# Designing an antibody against receptor-type tyrosine-protein phosphatase beta

Target, a fibronectin type-III domain of receptor-type tyrosine-protein phosphatase beta: PASVSHLRGSNRNTTDSLWFNWSPASGDFDFYELILYNPNGTKKENWKDKDLTEWRFQGLVPGRKYVLWVVTHSGDLSNKVTAESRTA

Starting antibody Fv, with heavy (HC) and light (LC) chains each numbered sequentially: VH: QVQLVQSGAEVKKPGSSVKVSCKASGYTFDDYEISWVRQAPGQGLEYLGIIGPFLGFTNYNEKFKGRVTITADKSTSTAYMELSSLRSEDTAVYYCARTDPGLWGSRENDFVWGQGTMVTVSS VL: DVVMTQSPLSLPVTLGQPASISCRSSQSLDKYYGYYNLYWFQQRPGQSPRRLIYKASNRASGVPDRFSGSGSGTDFTLKISRVEAEDVGVYYCMQKGENSLTFGQGTKLEIK

Predicted structure:
């Protein structure tokens, strides 16, 4: 499956949230998997409808870098893109 | 072909530390996690911890927090597990395994195991 | 924490007969898009573990079709339709969580 395009993160001048948005993956696929890697060594995973183009992560630590993987799934096949952003 | 090759067997004294290496090949190292699992003689599999892709994020089984340190060197595609303050009950075979960062498995690309490293702790 | 409990812990089987191994989780495993993060591994004597089943019911590449997995919620089963001599070993179920792996105690399969 194709990956999403134009994946970007923003803190929108907040200290505890990050918004990530993207353009949809082209072609047929089943869903997105979002994996946010936290600076403290943990990760959060979310499963999202194929129509989703944005997600807000809350409860984050101020002044820290996070990395998001957006994984496009079609059966057992997948493709991914990553982006990073920092809370204020 | 995906391979994980671990360092050789170790004999250690109580109170010392051991560092086991796990060299990965056949895939993009930064795209996957490395999990560490051990197995004491005659016993089952026990999870130690995990190191995430490219940024070095780690998570540890609470039982071993404070004694286990997992690191990685991207330039050599090698993960390391160090266990400190060794006791006789730490005698075990230590395995690394490549795991998918997501909750999904796949037919080809999840849970490839290393060959294991025997660590013997004796006085 | 999720606890994974296997039964039986010892399973003597006559060659050519079916075998069944149960795995129960202490909490219902969530079903995501039709799948569970539940695995079965085989460990032959003297070898590393080998993945047999992922997503509760999917066979890994190279695994014979006599192996099958099933189940939902808290109850999962590994079946071998006709046990062969090479199937001797210990079988583990495992639940993959966000930040952890949890193994069952293992089931030792032996030929009687």
């Amino acid at each position: 499956p194709a990956s999403v395009s134009h994946l970007r993160g923003s803190n929108r001048n907040t200290t505890d949230s990050l918004w990530f948005n993207w353009s949809p993956a082209s072609g047929d696929f089943d869903f997105y998997e979002l994996i946010l890697y936290n600076p403290n060594g943990t990760k959060k995973e979310n499963w999202k409808d194929k129509d989703l183009t944005e997600w807000r992560f809350q409860g984050l630590v101020p002044g820290r870098k996070y990395v998001l993987w957006v994984v496009t799934h079609s059966g057992d096949l997948s493709n991914k893109v990553t982006a990073e952003s920092r809370t204020a | 072909q995906v391979q994980l090759v671990q360092s050789g067997a170790e004999v250690k004294k109580p109170g010392s530390s051991v560092k086991v290496s796990c060299k990965a090949s056949g895939y993009t190292f930064d795209d996957y996690e490395i999990s560490w699992v051990r197995q004491a003689p005659g016993q089952g599999l026990e999870y130690l911890g995990i190191i995430g892709p490219f940024l070095g994020f780690t998570n540890y089984n609470e039982k071993f927090k404070g004694r286990v340190t997992i690191t990685a060197d991207k330039s050599t595609s090698t993960a390391y597990m160090e266990l400190s303050s060794l006791r006789s009950e730490d005698t075990a075979v230590y395995y690394c395994a490549r795991t998918d960062p997501g909750l999904w498995g796949s037919r080809e690309n999840d849970f490839v195991w290393g060959q294991g490293t025997m660590v013997t702790v004796s006085s | 924490d999720v606890v994974m409990t296997q039964s039986p812990l010892s399973l003597p089987v006559t060659l050519g007969q079916p075998a069944s191994i149960s795995c129960r989780s202490s909490q219902s495993l969530d079903k995501y898009y039709g799948y569970y993060n539940l695995y079965w591994f085989q460990q032959r004597p003297g070898q590393s573990p080998r993945r047999l089943i992922y997503k509760a019911s999917n066979r890994a590449s190279g695994v014979p079709d006599r192996f099958s997995g099933s189940g939902s919620g808290t109850d999962f089963t590994l079946k071998i339709s006709r046990v062969e001599a090479e199937d001797v070993g210990v079988y583990y179920c495992m639940q993959k969580g966000e930040n952890s792996l949890t193994f069952g105690q293992g089931t030792k399969l032996e030929i009687k």

All structures and binding effects described here are computed predictions, not measurements.

## HC CDR2 and LC CDR1

Does HC Gly52 to Ile, together with LC Tyr32 to Ser, give the target a stronger partner than the starting design, our first reference?

Prediction: No, a roughly equivalent one. In HC CDR2, Ile52 reaches target Tyr37 where glycine has no lasting contact, but neighbouring HC Pro53 loses target Tyr37 and Trp69. In LC CDR1, Ser32 still lies against target Trp47, as the tyrosine does. LC Tyr33 gains a hydrogen bond to the backbone of target Asp49, while LC Glu98 stops packing against target Glu45. Gains and losses may cancel, and the reference stays.

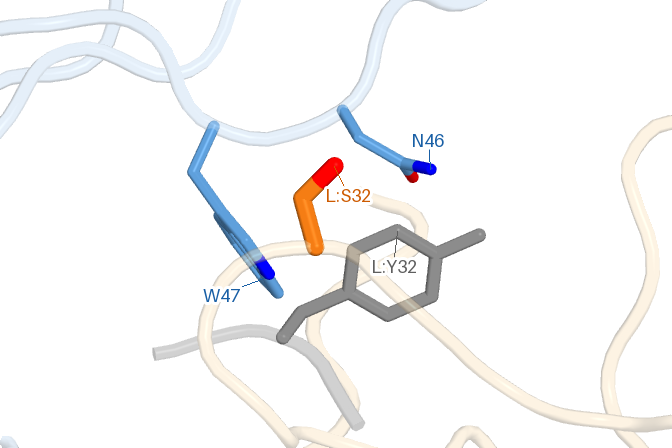
LC Tyr32 to Ser near target Asn46 and Trp47, with the old side chain gray, the new one orange and target residues blue. Each close-up shows one of several predicted models, with close polar atoms joined by dashes; some don't hold up in repeat predictions, and the text doesn't count them.

Is the HC Leu55 to Ala variant an improvement over the reference for binding the target?

Prediction: Yes, an improvement. The CDR2 leucine rests against target Val67, whereas alanine makes no lasting contact, so the contacts do not explain the gain. Perhaps a smaller side chain lets the loop settle more comfortably. This variant becomes the reference.

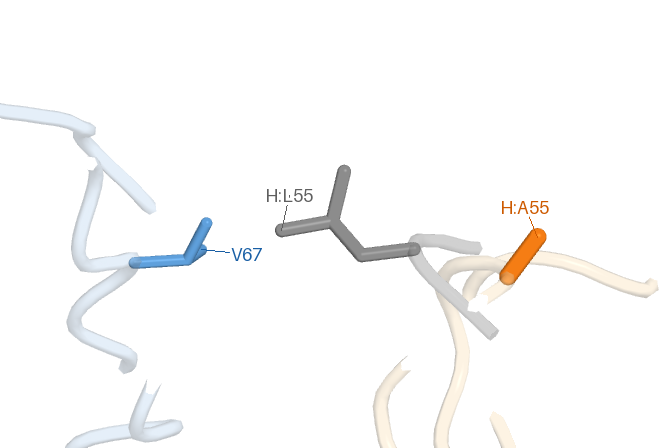
HC Leu55 to Ala beside target Val67.

## HC CDR3 and the target's tryptophans

How do HC Pro101 to Phe and HC Ser106 to Ala together change affinity for the target?

Prediction: They probably lower it. In the reference, HC Pro101 sits against target Trp69, and HC Ser106 has no regular partner. The variant cannot be placed reliably, so its contacts are unknown. Replacing proline may loosen CDR3 or crowd the surface, but either mutation could be responsible. Neither is kept.

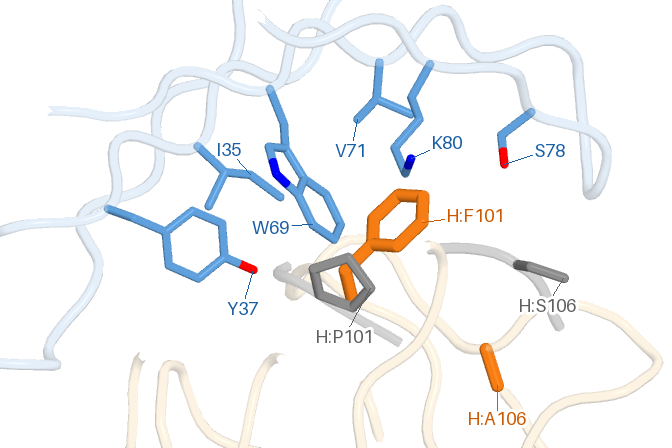
HC Pro101 to Phe and HC Ser106 to Ala, with target residues including Tyr37, Trp69 and Lys80.

What is the effect of HC Pro101 to Trp on binding?

Prediction: Negative, and strongly so. Again no dependable bound structure emerges, but this time the mutation stands alone. Both aromatic replacements appear in weaker variants, suggesting that the site beside target Trp69 suits a compact ring that also restrains the backbone. Proline stays.

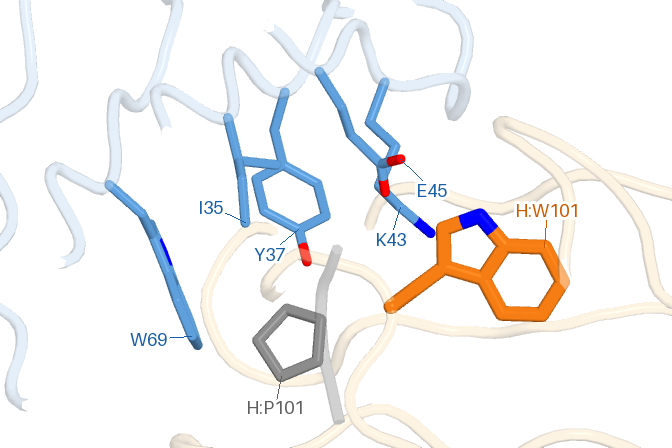
HC Pro101 to Trp, overlaid on the reference pose, near target Tyr37, Lys43 and Trp69.

True or false: the HC Trp104 to Phe variant would outperform the reference in binding the target.

Prediction: True, it would outperform it. Both side chains lie against target Trp47, so no new partner accounts for the gain. Phenylalanine preserves the aromatic contact with a smaller ring, which may fit more easily. HC Phe104 joins HC Ala55 in the reference.

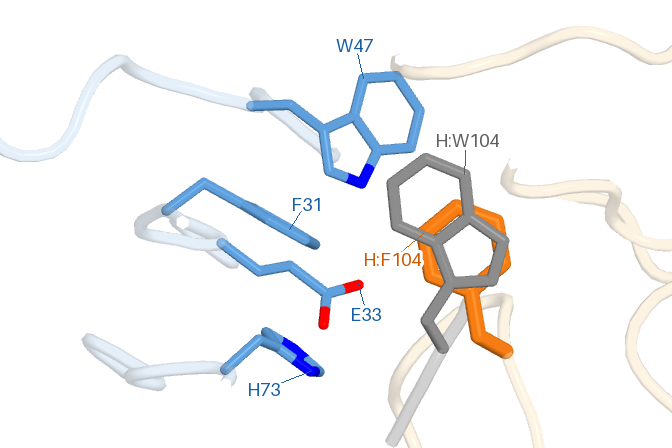
HC Trp104 to Phe among target Phe31, Glu33, Trp47 and His73.

Does the neighbouring mutation, HC Leu103 to Phe, give the target a stronger partner than the reference?

Prediction: No, a weaker one. Either residue hydrogen-bonds through its backbone to target Glu33 and nestles against target Glu45 and Trp47. The losses appear elsewhere: LC Lys31 leaves target Trp47, and LC Tyr35 loses both target Phe31 and its hydrogen bond to the backbone of target Gly75. The larger ring may shift how the light chain meets the surface. Leucine stays.

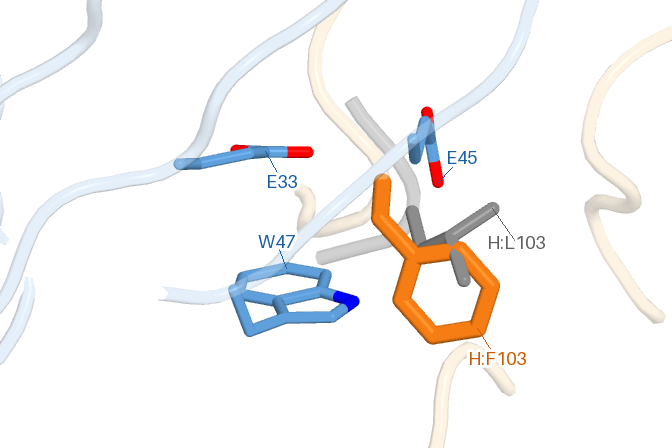
HC Leu103 to Phe beside target Glu33, Glu45 and Trp47.

## Polar contacts around target Lys43 and Asp76

Is the variant combining HC Glu33 to Leu with HC Phe104 to Trp an improvement over the reference?

Prediction: No, it is a large step backward. HC Glu33, in CDR1, hydrogen-bonds to target Tyr37 and forms a salt bridge with target Lys43. Leucine touches that tyrosine but can make neither bond. HC Trp104 adds target Phe31 to its Trp47 contact and HC Asp31 reaches target Lys80, while HC Pro53 and LC Lys31 lose their packing.

Restoring tryptophan undoes an earlier gain, and losing the glutamate's bonds plausibly adds to the cost. Both mutations are dropped.

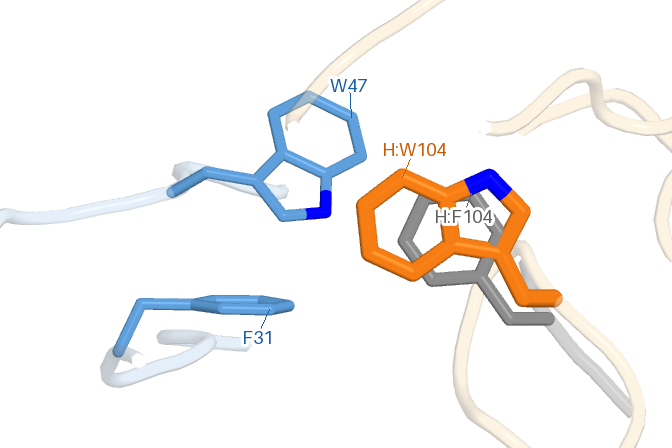
HC Phe104 to Trp beside target Phe31 and Trp47.

How does affinity change with HC Ser106 to Arg plus LC Tyr35 to Val?

Prediction: It probably falls. HC Ser106 only grazes target Asp76, and arginine merely brushes target Asp76 and Ser78 without forming a salt bridge. In LC CDR1, Tyr35 both leans on target Phe31 and hydrogen-bonds to the backbone of target Gly75. Valine, short and lacking a hydroxyl, does neither. That loss is the likelier cause, though it is not tested alone. The reference is unchanged.

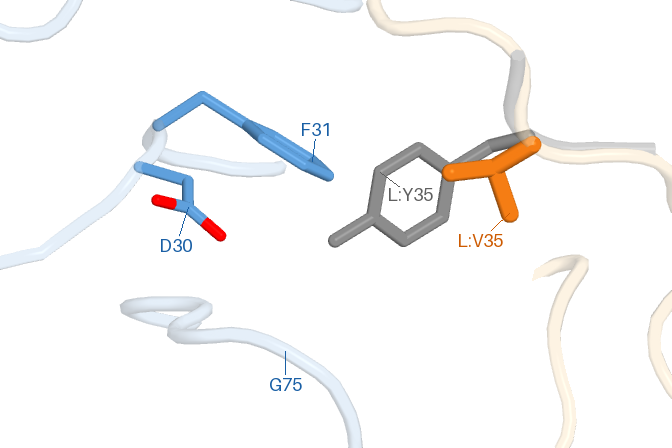
LC Tyr35 to Val near target Asp30, Phe31 and Gly75.

What is the effect on binding of HC Gly56 to Ala with LC Tyr54 to Ala?

Prediction: Negative. LC Tyr54, a framework residue, lies against target Asp76 and hydrogen-bonds to it, and alanine loses both interactions. LC Asn58 picks up contact with that aspartate, but LC Lys31 leaves target Trp47 and LC Glu98 loses its bond to the backbone of target Glu45. HC position 56 only skims the target near Pro39 either way, although glycine's flexibility could matter to CDR2. The two effects cannot be separated, and neither mutation is kept.

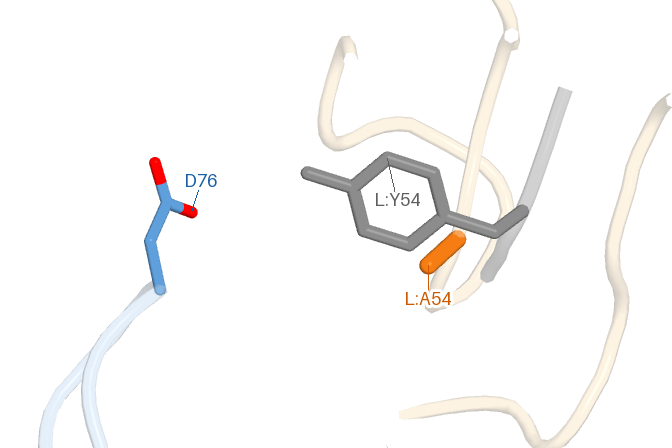
LC Tyr54 to Ala beside target Asp76.

## The surface from target Tyr37 to Trp47

True or false: HC Gly52 to Leu combined with HC Phe54 to Leu would outperform the reference.

Prediction: True, the pair would bind better. HC Leu52 puts a hydrophobic side chain against target Tyr37, where glycine offers none. HC Leu54 trades phenylalanine's packing against target Val67 for light contact with target Val67, Trp69 and Thr82.

Elsewhere, HC Asp31 meets target Trp69, HC Asn59 meets target Gly41, and HC Asp100 forms a salt bridge with target Lys80. HC Pro53 loses its packing, and LC Tyr54 its hydrogen bond. Since HC Ile52 also reaches target Tyr37 in a variant that only ties, the benefit may come from this wider rearrangement. Both leucines enter the reference.

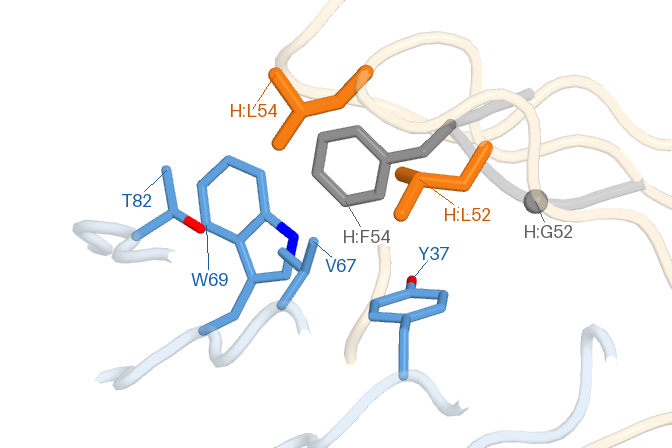
HC Gly52 to Leu and HC Phe54 to Leu, with target Tyr37, Val67, Trp69 and Thr82.

Does LC Asn99 to Pro give the target a stronger partner than this reference?

Prediction: No, a roughly equivalent one. The CDR3 asparagine rests on target Thr42 and hydrogen-bonds to the backbone of target Lys43. Proline cannot donate a hydrogen bond and only skims target Gly41 through Lys43. LC Glu98 also loses its bond to target Glu45, but a new one from HC Asn59 to the backbone of target Asn40 may compensate. Asparagine stays.

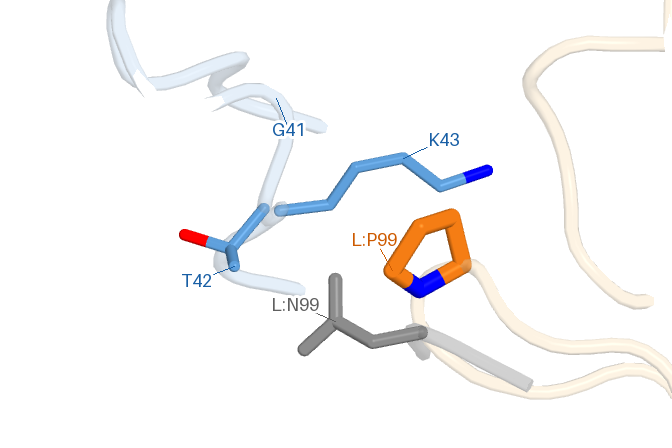
LC Asn99 to Pro beside target Gly41, Thr42 and Lys43.

Is the variant with HC Phe57 to Lys and HC Phe104 to Tyr an improvement for binding?

Prediction: No, it is a major step backward. In the reference, HC Phe57 of CDR2 covers target Tyr37, Asn38 and Pro39, while HC Phe104 meets target Glu33 and Trp47. The variant has no trustworthy bound arrangement, so any explanation is tentative. Lysine replaces a broad, flat ring with a flexible charged chain, and tyrosine adds a hydroxyl that may lack room or a partner. Both phenylalanines stay.

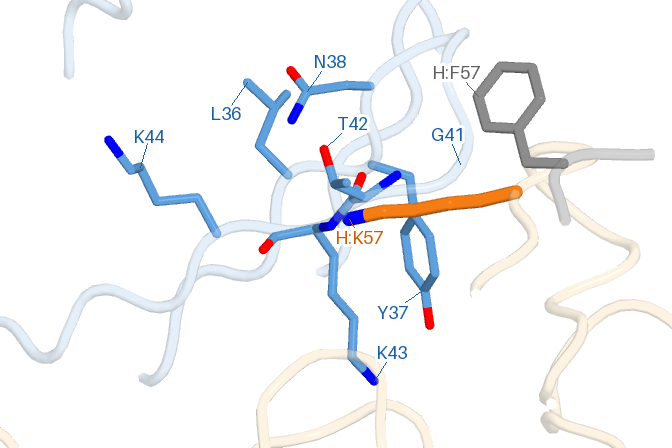
HC Phe57 to Lys, overlaid on the reference pose, near target Tyr37, Asn38, Gly41 and Lys43.

How do HC Glu33 to Met and HC Leu103 to Trp change affinity?

Prediction: They probably lower it sharply. Methionine keeps contact with target Tyr37 but gives up the hydrogen bond to it and the salt bridge with target Lys43. HC Trp103 retains leucine's contacts, yet LC Lys31, Tyr32 and Glu98 lose interactions. New ones, including a salt bridge from LC Lys55 to target Asp76, apparently fall short of compensating.

Both mutations echo earlier weaker variants, with lost charge at HC position 33 and added bulk at HC position 103. Neither is carried forward.

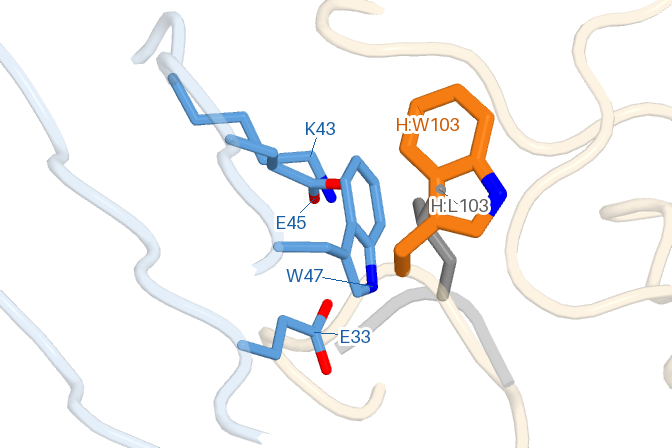
HC Leu103 to Trp among target Glu33, Lys43, Glu45 and Trp47.

What is the effect on binding of HC Thr58 to Ala with HC Arg107 to Lys?

Prediction: Positive. Before and after, HC position 58 in CDR2 only brushes target Asn40 and Gly41, and HC position 107 in CDR3 only brushes target Asp76. Their own contacts therefore explain little. However, HC Phe57 now reaches target Lys65, and HC Asn59 hydrogen-bonds to the backbone of target Asn40, suggesting a better-seated CDR2. Neither mutation can be credited alone, and both enter the reference.

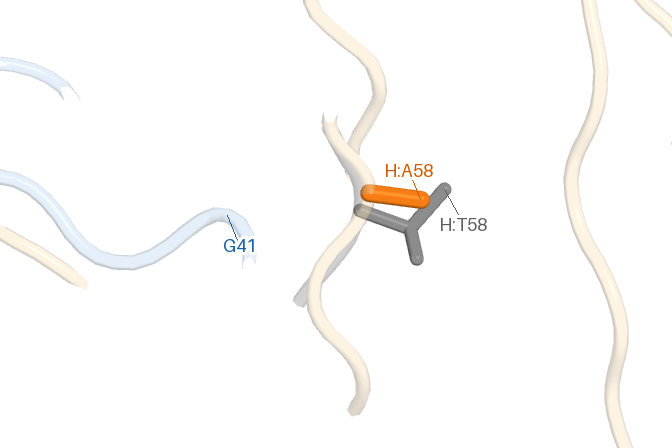
HC Thr58 to Ala beside target Gly41.

True or false: HC Asn59 to Pro with LC Lys31 to Ala would outperform the reference.

Prediction: False, it would underperform by a wide margin. HC Asn59 bonds to the backbone of target Asn40 and lies along target Gly41 and Thr42, whereas proline keeps only a faint touch on that glycine. LC Ala31 loses the contact that the long lysine makes with target Trp47. Other contacts shuffle: HC Tyr32, Leu54 and Ala55 gain some, while HC Glu33, Leu52 and Phe57 lose some. Proline may distort CDR2, but the lysine's loss could matter too. The reference stands.

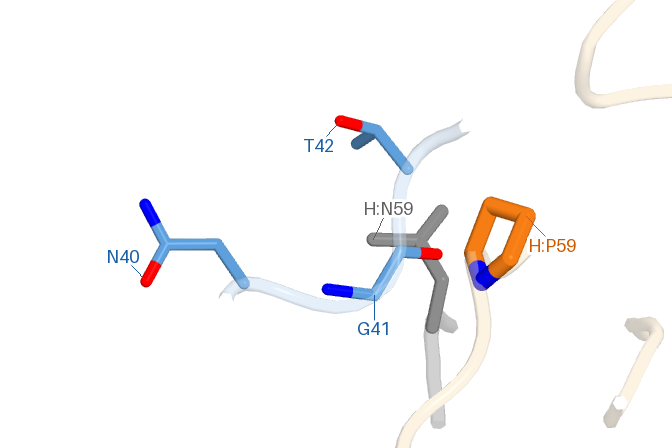
HC Asn59 to Pro beside target Asn40, Gly41 and Thr42.

## The whole interface

The best design is predicted to bind far better than the start. Its mutations are all in HC: Gly52 to Leu, Phe54 to Leu, Leu55 to Ala, Thr58 to Ala, Trp104 to Phe and Arg107 to Lys.

Its sequence: VH: QVQLVQSGAEVKKPGSSVKVSCKASGYTFDDYEISWVRQAPGQGLEYLGIILPLAGFANYNEKFKGRVTITADKSTSTAYMELSSLRSEDTAVYYCARTDPGLFGSKENDFVWGQGTMVTVSS VL: DVVMTQSPLSLPVTLGQPASISCRSSQSLDKYYGYYNLYWFQQRPGQSPRRLIYKASNRASGVPDRFSGSGSGTDFTLKISRVEAEDVGVYYCMQKGENSLTFGQGTKLEIK

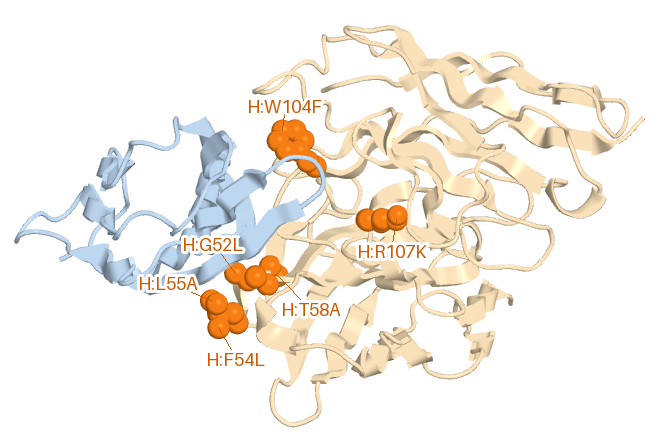
The final complex, with the target pale blue, the binder pale orange and side chains that differ from the start as orange spheres.

What does this target want from a binder? The predictions favor moderately sized hydrophobic residues against its aromatic surface: HC Pro101 at target Trp69, HC Leu103 and Phe104 at target Trp47, and HC Leu52 and Phe57 at target Tyr37. They also favor a small residue at HC position 55.

Around these, they favor keeping the polar partners: acidic HC Glu33 for target Tyr37 and Lys43, HC Asn59 for the backbone of target Asn40, and LC Tyr35 and Tyr54 near target Gly75 and Asp76. The evidence for these, as for HC Leu52 and Phe57, comes from paired mutations and is less certain.

The clearest things to avoid are aromatic bulk at HC positions 101 and 103 and tryptophan at HC position 104. Paired variants also argue against removing the charge at HC position 33, or placing lysine at HC position 57 or proline at HC position 59.